Substitutions in a minibinder against a bacterial ASCH domain-containing protein

A phenylalanine set among prolines in a surface loop is the most distinctive residue of this site on a bacterial ASCH domain-containing protein. Facing it is a three-helix minibinder of 63 residues.

Target sequence: MPRSALSIVKPAVDDIVAGRKQVEIRSWAPPFLPLLDLVLVQNTIFLRQDGQEDPDGIALAWVDVVGVHDWTPDEARAQGKQWCAGYVCWELTNVRAIDPPFPCVARRGIYALTDYSVKVS

Starting binder: MKKELIDEFKILQPAYADMSDEEIANGVRLSVKANGYKKEYPGKTLEELMDDTMEEVLKKLKQ

At the start, that phenylalanine, target F32, is surrounded by binder F9, Y16, I24 and V28, while binder Y16, G27, S31 and N35 form hydrogen bonds to the nearby target backbone. All structures and binding effects here are computed rather than measured, so they may be mistaken. Each design is compared with the baseline, the best design up to that point.

1. What does A15G do in the loop after the binder's first helix? Result: Predicted affinity falls. The alanine only grazes target L36, and the glycine design cannot be placed reliably on the target. Glycine may make the loop too flexible beside binder Y16.

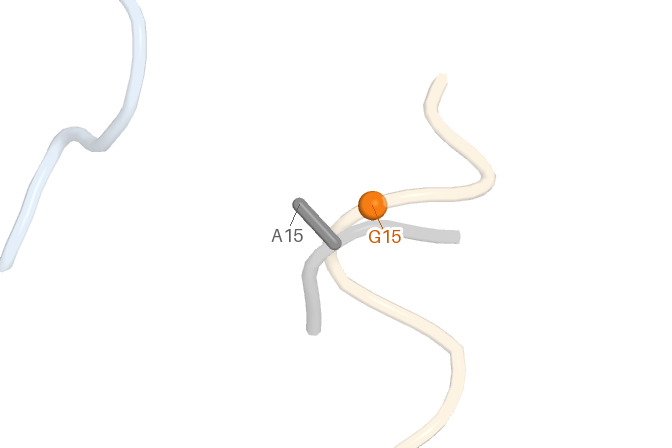
A15G, with the old side chain in gray and the new residue in orange; target residues, blue in close-ups, are too distant to appear here. Only one of the repeated predictions is pictured each time, with dashes for its possible hydrogen bonds; some don't hold up in repeat predictions, and the text doesn't count them.

2. In the same loop, what follows from Y16F? Result: The modelled interaction gets weaker. Tyrosine lies against target F32 and L36 and hydrogen-bonds to the backbone of target P34 and L36, whereas phenylalanine gives no dependable binding geometry. Only the hydroxyl is removed, which suggests that its hydrogen bonds help anchor the loop.

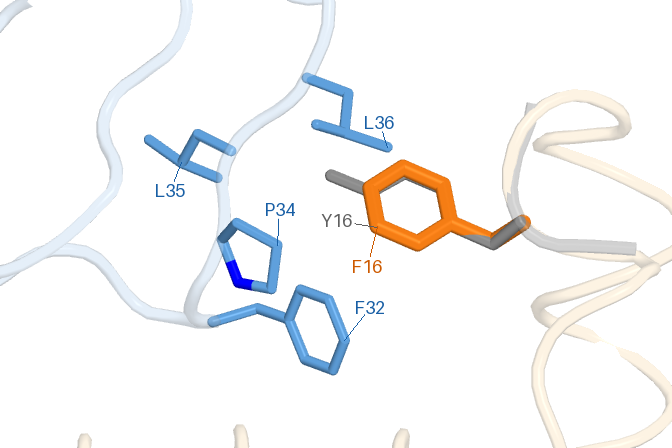
Y16F, overlaid on the earlier design's pose, with target F32, P34, L35 and L36.

3. How does V57F, in the third helix, compare? Result: Predicted affinity rises sharply, and this design becomes the baseline. Valine reaches only target P31, but phenylalanine also meets target F32, L35 and I110, apparently filling a hydrophobic space. Elsewhere, binder Q13 gains a hydrogen bond to the backbone of target P2, binder L30 meets target L33, and binder T53 meets target P31.

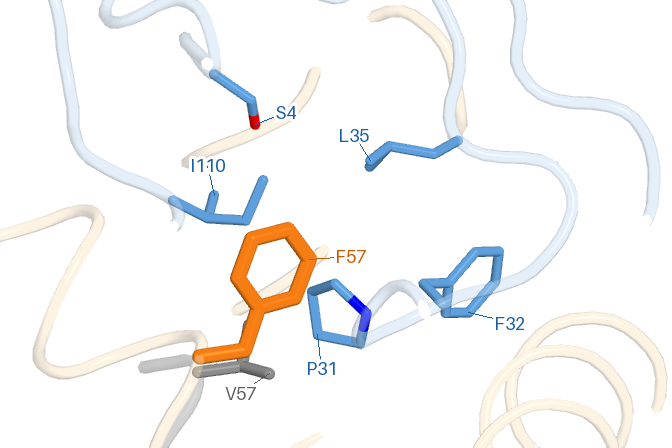
V57F with target S4, P31, F32, L35 and I110.

4. What happens when F57N puts an amide at that position? Result: The modelled interaction gets much weaker, so F57 stays. The ring's contacts with target P31, F32, L35 and I110 give way to an uncertain placement of the binder. Taken with valine, asparagine suggests that this spot favors both bulk and a nonpolar surface.

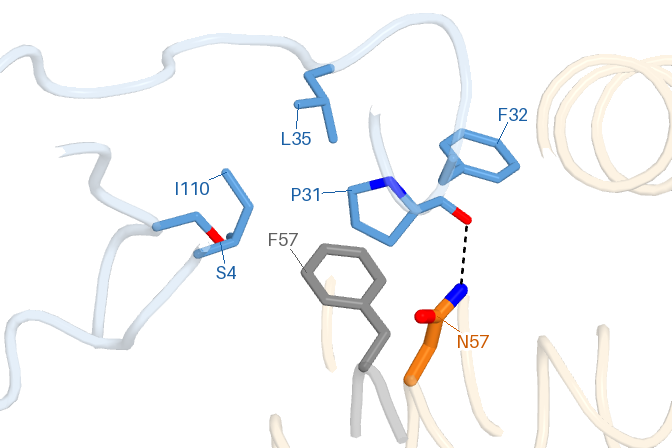
F57N with target S4, P31, F32, L35 and I110.

5. One helical turn along, what is the effect of L61F? Result: There is a large fall in predicted affinity. Leucine brushes target P2, S4 and A112; phenylalanine presses against these and target R3, and binder K60 gains a hydrogen bond to the backbone of target I110. However, binder Q13 loses its bond to target P2, binder T53 leaves target P31, and binder F57 leaves target L35. The added ring may push the helix out of a better fit.

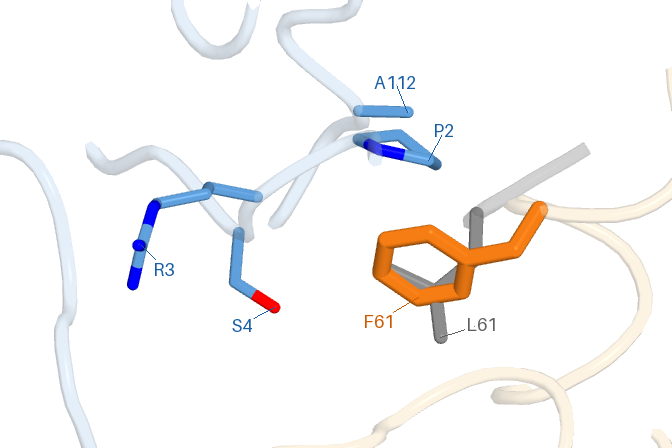
L61F with target P2, R3, S4 and A112.

6. What does F9M change in the first helix? Result: It weakens the modelled interaction. Both side chains rest on target F32, so the contacts alone do not explain the difference. A rigid aromatic partner may suit that ring better than flexible methionine.

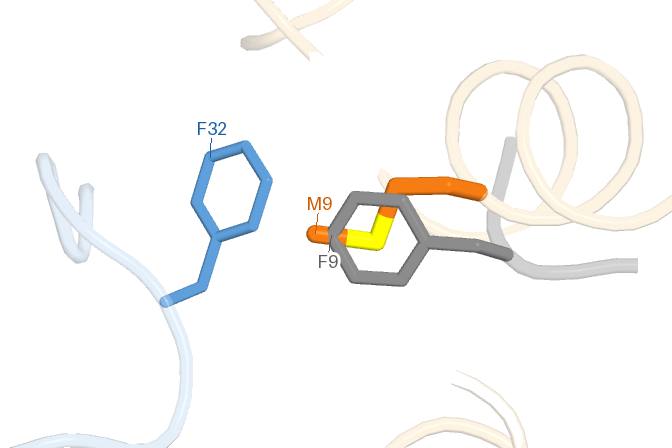
F9M beside target F32.

7. How does the binder respond to S31V in its second helix? Result: Predicted affinity falls steeply. Serine sits against target P31 and hydrogen-bonds to the backbone of target P30 and P31. With valine, no trustworthy complex emerges, plausibly because its branched side chain needs more room and cannot form those bonds.

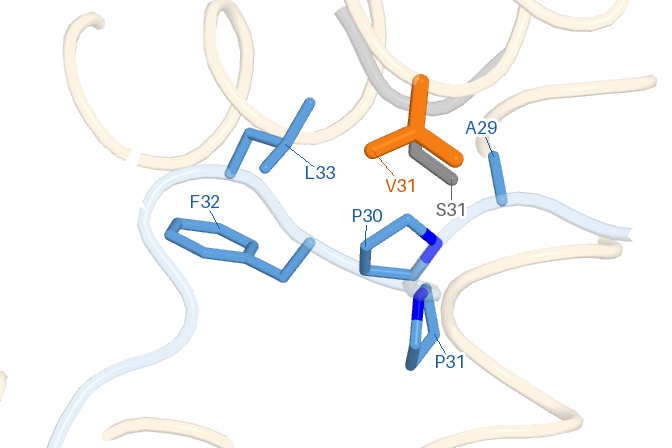
S31V, overlaid on the earlier design's pose, with target A29, P30, P31, F32 and L33.

8. What comes of I24L, also in the second helix? Result: The modelled interaction becomes far weaker. Isoleucine contacts target F32, while the leucine design has no clearly defined position on the target. The two are equal in size and similarly hydrophobic, so the shape of the branch probably matters.

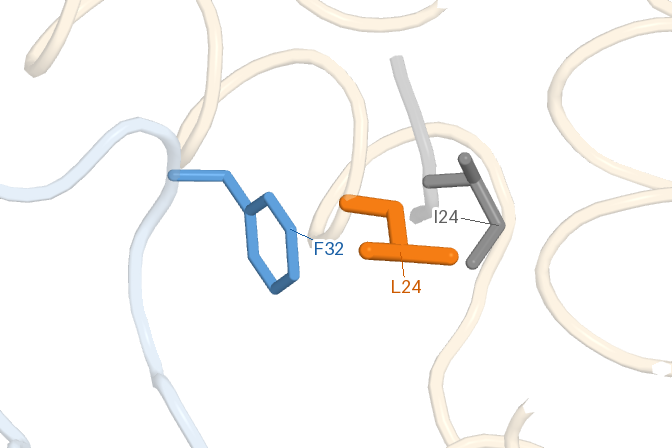
I24L beside target F32.

9. Farther along that helix, what does L30P do? Result: Predicted affinity falls a long way. Proline still touches target L33, as leucine does, and binder Y16 gains contact with target P34. But binder M19 parts from target P34, binder V28 from target F32, and binder Q13 from the backbone of target P2. Proline lacks a backbone amide hydrogen and may distort the helix.

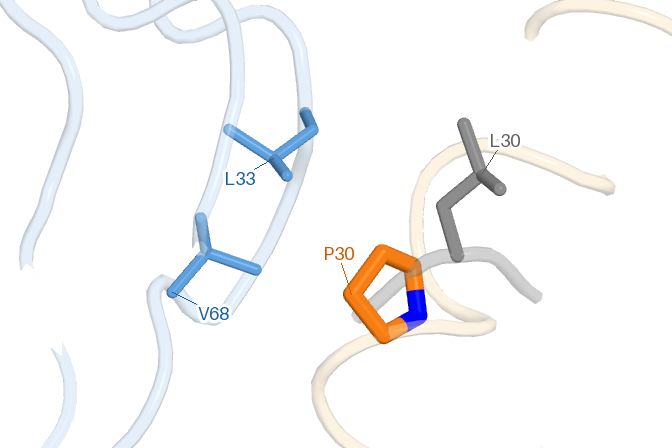
L30P with target L33 and V68.

10. What about N35R, near the end of the second helix? Result: A much weaker modelled interaction follows. Asparagine lies against target A29 and hydrogen-bonds to its backbone; with arginine, the binding arrangement is uncertain. A long, charged side chain seems unable to reproduce that short-range fit.

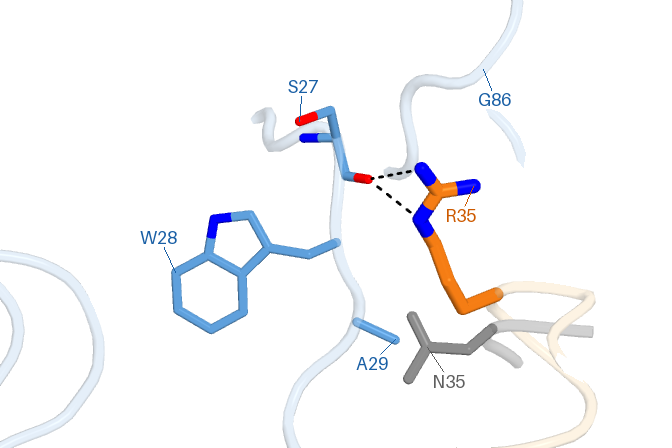
N35R with target S27, W28, A29 and G86.

11. Back at binder position 31, how does S31Y fare? Result: Predicted affinity falls heavily. Serine's contact with target P31 and its bonds to the backbone of target P30 and P31 are replaced by no reliable arrangement. Tyrosine has a hydroxyl too, so this design and S31V together suggest a need for a very small side chain, probably one that can hydrogen-bond.

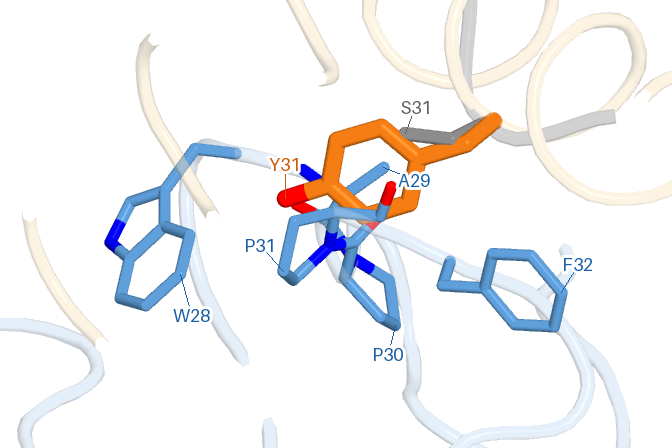
S31Y, overlaid on the earlier design's pose, with target W28, A29, P30, P31 and F32.

12. What happens when L30F places a ring in the second helix? Result: The modelled interaction weakens greatly. Leucine leans on target L33, but the phenylalanine design cannot be positioned with confidence. Since proline also does poorly here, the position may need a helix-friendly side chain with leucine's shape.

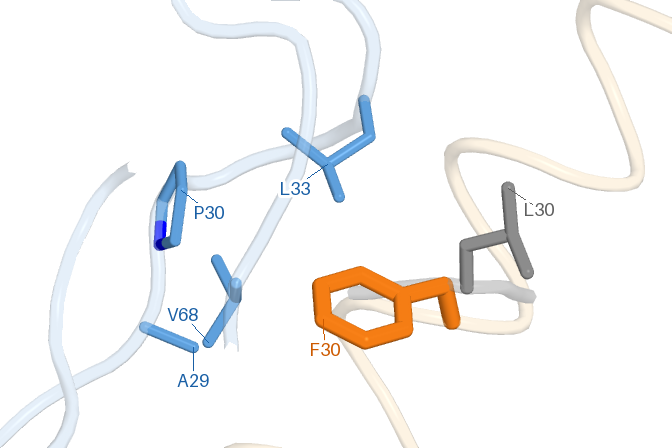
L30F with target A29, P30, L33 and V68.

13. In the loop after the second helix, what does K38S do? Result: Predicted affinity is essentially unchanged, and the baseline keeps K38. Neither residue makes lasting contact with the target, which probably explains the tolerance. Binder S31 loses its hydrogen bond to the backbone of target P31 at no evident cost.

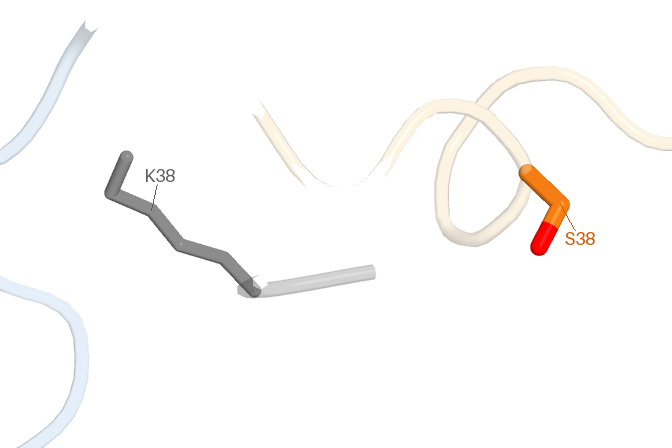
K38S, with the old binder overlaid on the new pose and no target residue near enough to draw.

14. What is the effect of L12G in the first helix? Result: Predicted affinity falls sharply. Leucine only skims target P2, glycine has no persistent target contact, and neighboring binder Q13 loses its hydrogen bond to the backbone of target P2. Glycine may loosen the helix end or remove support within the binder's own fold.

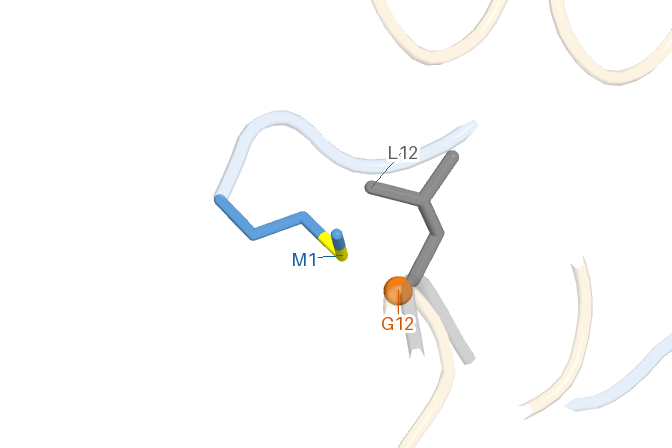
L12G, with the old binder overlaid on the new pose, near target M1.

15. Returning to the loop after the first helix, what follows from Y16R? Result: The modelled interaction is far weaker. Arginine keeps tyrosine's contacts with target F32 and L36 and its bond to the backbone of target P34, but not the bond to target L36. Binder Q13, M19 and I24 also lose their holds on target P2, P34 and F32, respectively. Alongside Y16F, this suggests that the ring and hydroxyl work together.

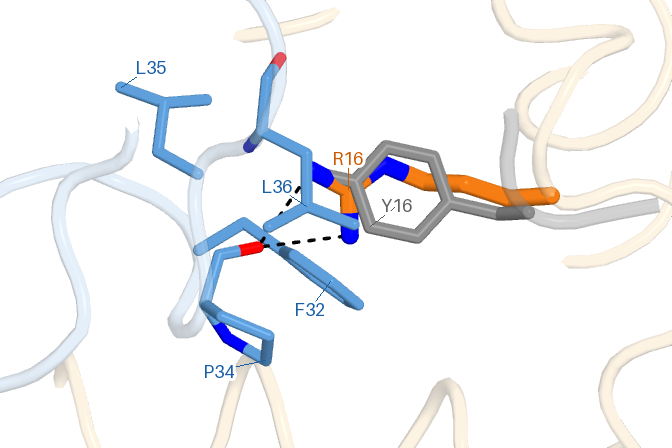
Y16R with target F32, P34, L35 and L36.

16. How does K60L, in the third helix, compare? Result: The modelled interaction holds about steady, and the substitution is not carried forward. Lysine lightly touches target I110, Y111 and A112, and leucine is just as marginal against target I110 and A112. Binder F57 loses contact with target I110 without a clear penalty. Position 60 appears to be peripheral.

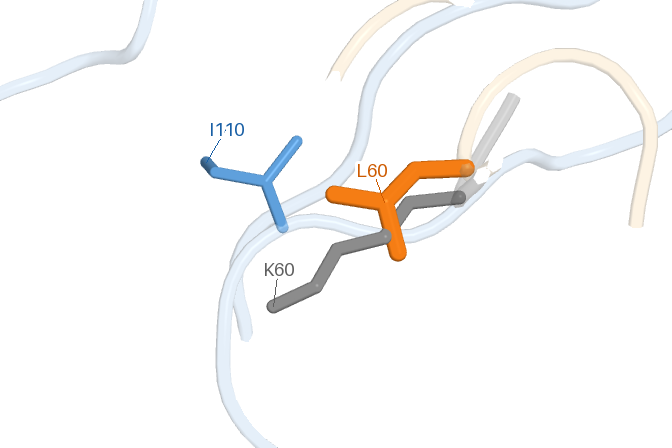
K60L beside target I110.

17. What does A34Y do in the second helix? Result: Predicted affinity rises, making this design the baseline. Alanine scarcely reaches target A29 and V68, whereas tyrosine settles against target L33 and V68. Its ring probably covers hydrophobic surface that a methyl group leaves open.

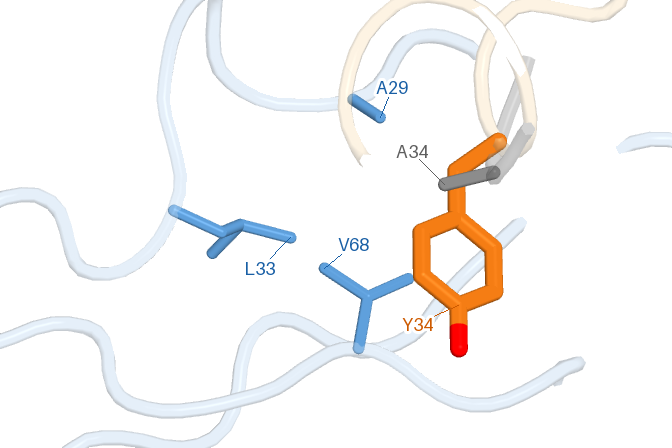
A34Y with target A29, L33 and V68.

The best design overall carries V57F and A34Y. Its predicted affinity is far above that of the starting binder, and its interface is modelled with confidence.

Final binder: MKKELIDEFKILQPAYADMSDEEIANGVRLSVKYNGYKKEYPGKTLEELMDDTMEEFLKKLKQ

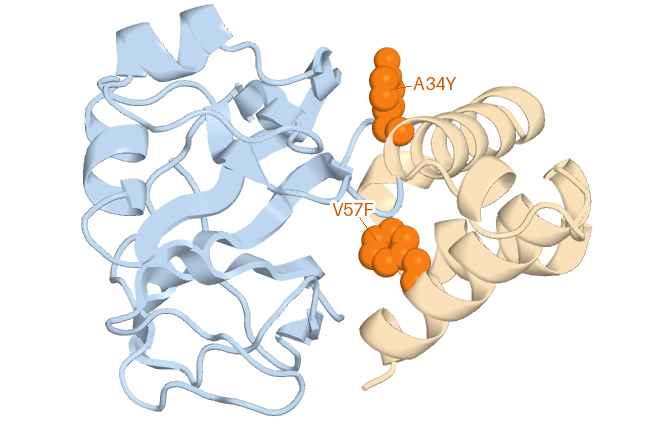
The whole final complex, with the target in pale blue, the binder in pale orange and the side chains from V57F and A34Y as orange spheres.

The predictions favor a binder that encloses target F32 in well-fitted hydrophobic side chains: phenylalanine at binder positions 9 and 57 and isoleucine at 24, with binder V28 and M54 alongside. Next to that cluster, they favor leucine at binder position 30 against target L33, and tyrosine at 34 across target L33 and V68. They also favor hydrogen bonds to the target backbone between A29 and L36, supplied by the binder's tyrosine at 16, small serine at 31, asparagine at 35 and the backbone of G27.

Binder positions 38 and 60 tolerate the substitutions tried. The predictions argue against glycine at binder positions 12 and 15, proline at 30, a small or polar residue at 57, and larger residues at 31 and 35. Aromatic bulk is expected to help where a short side chain leaves hydrophobic target surface uncovered, as at binder positions 34 and 57, and to hurt where it replaces the leucines at 30 and 61.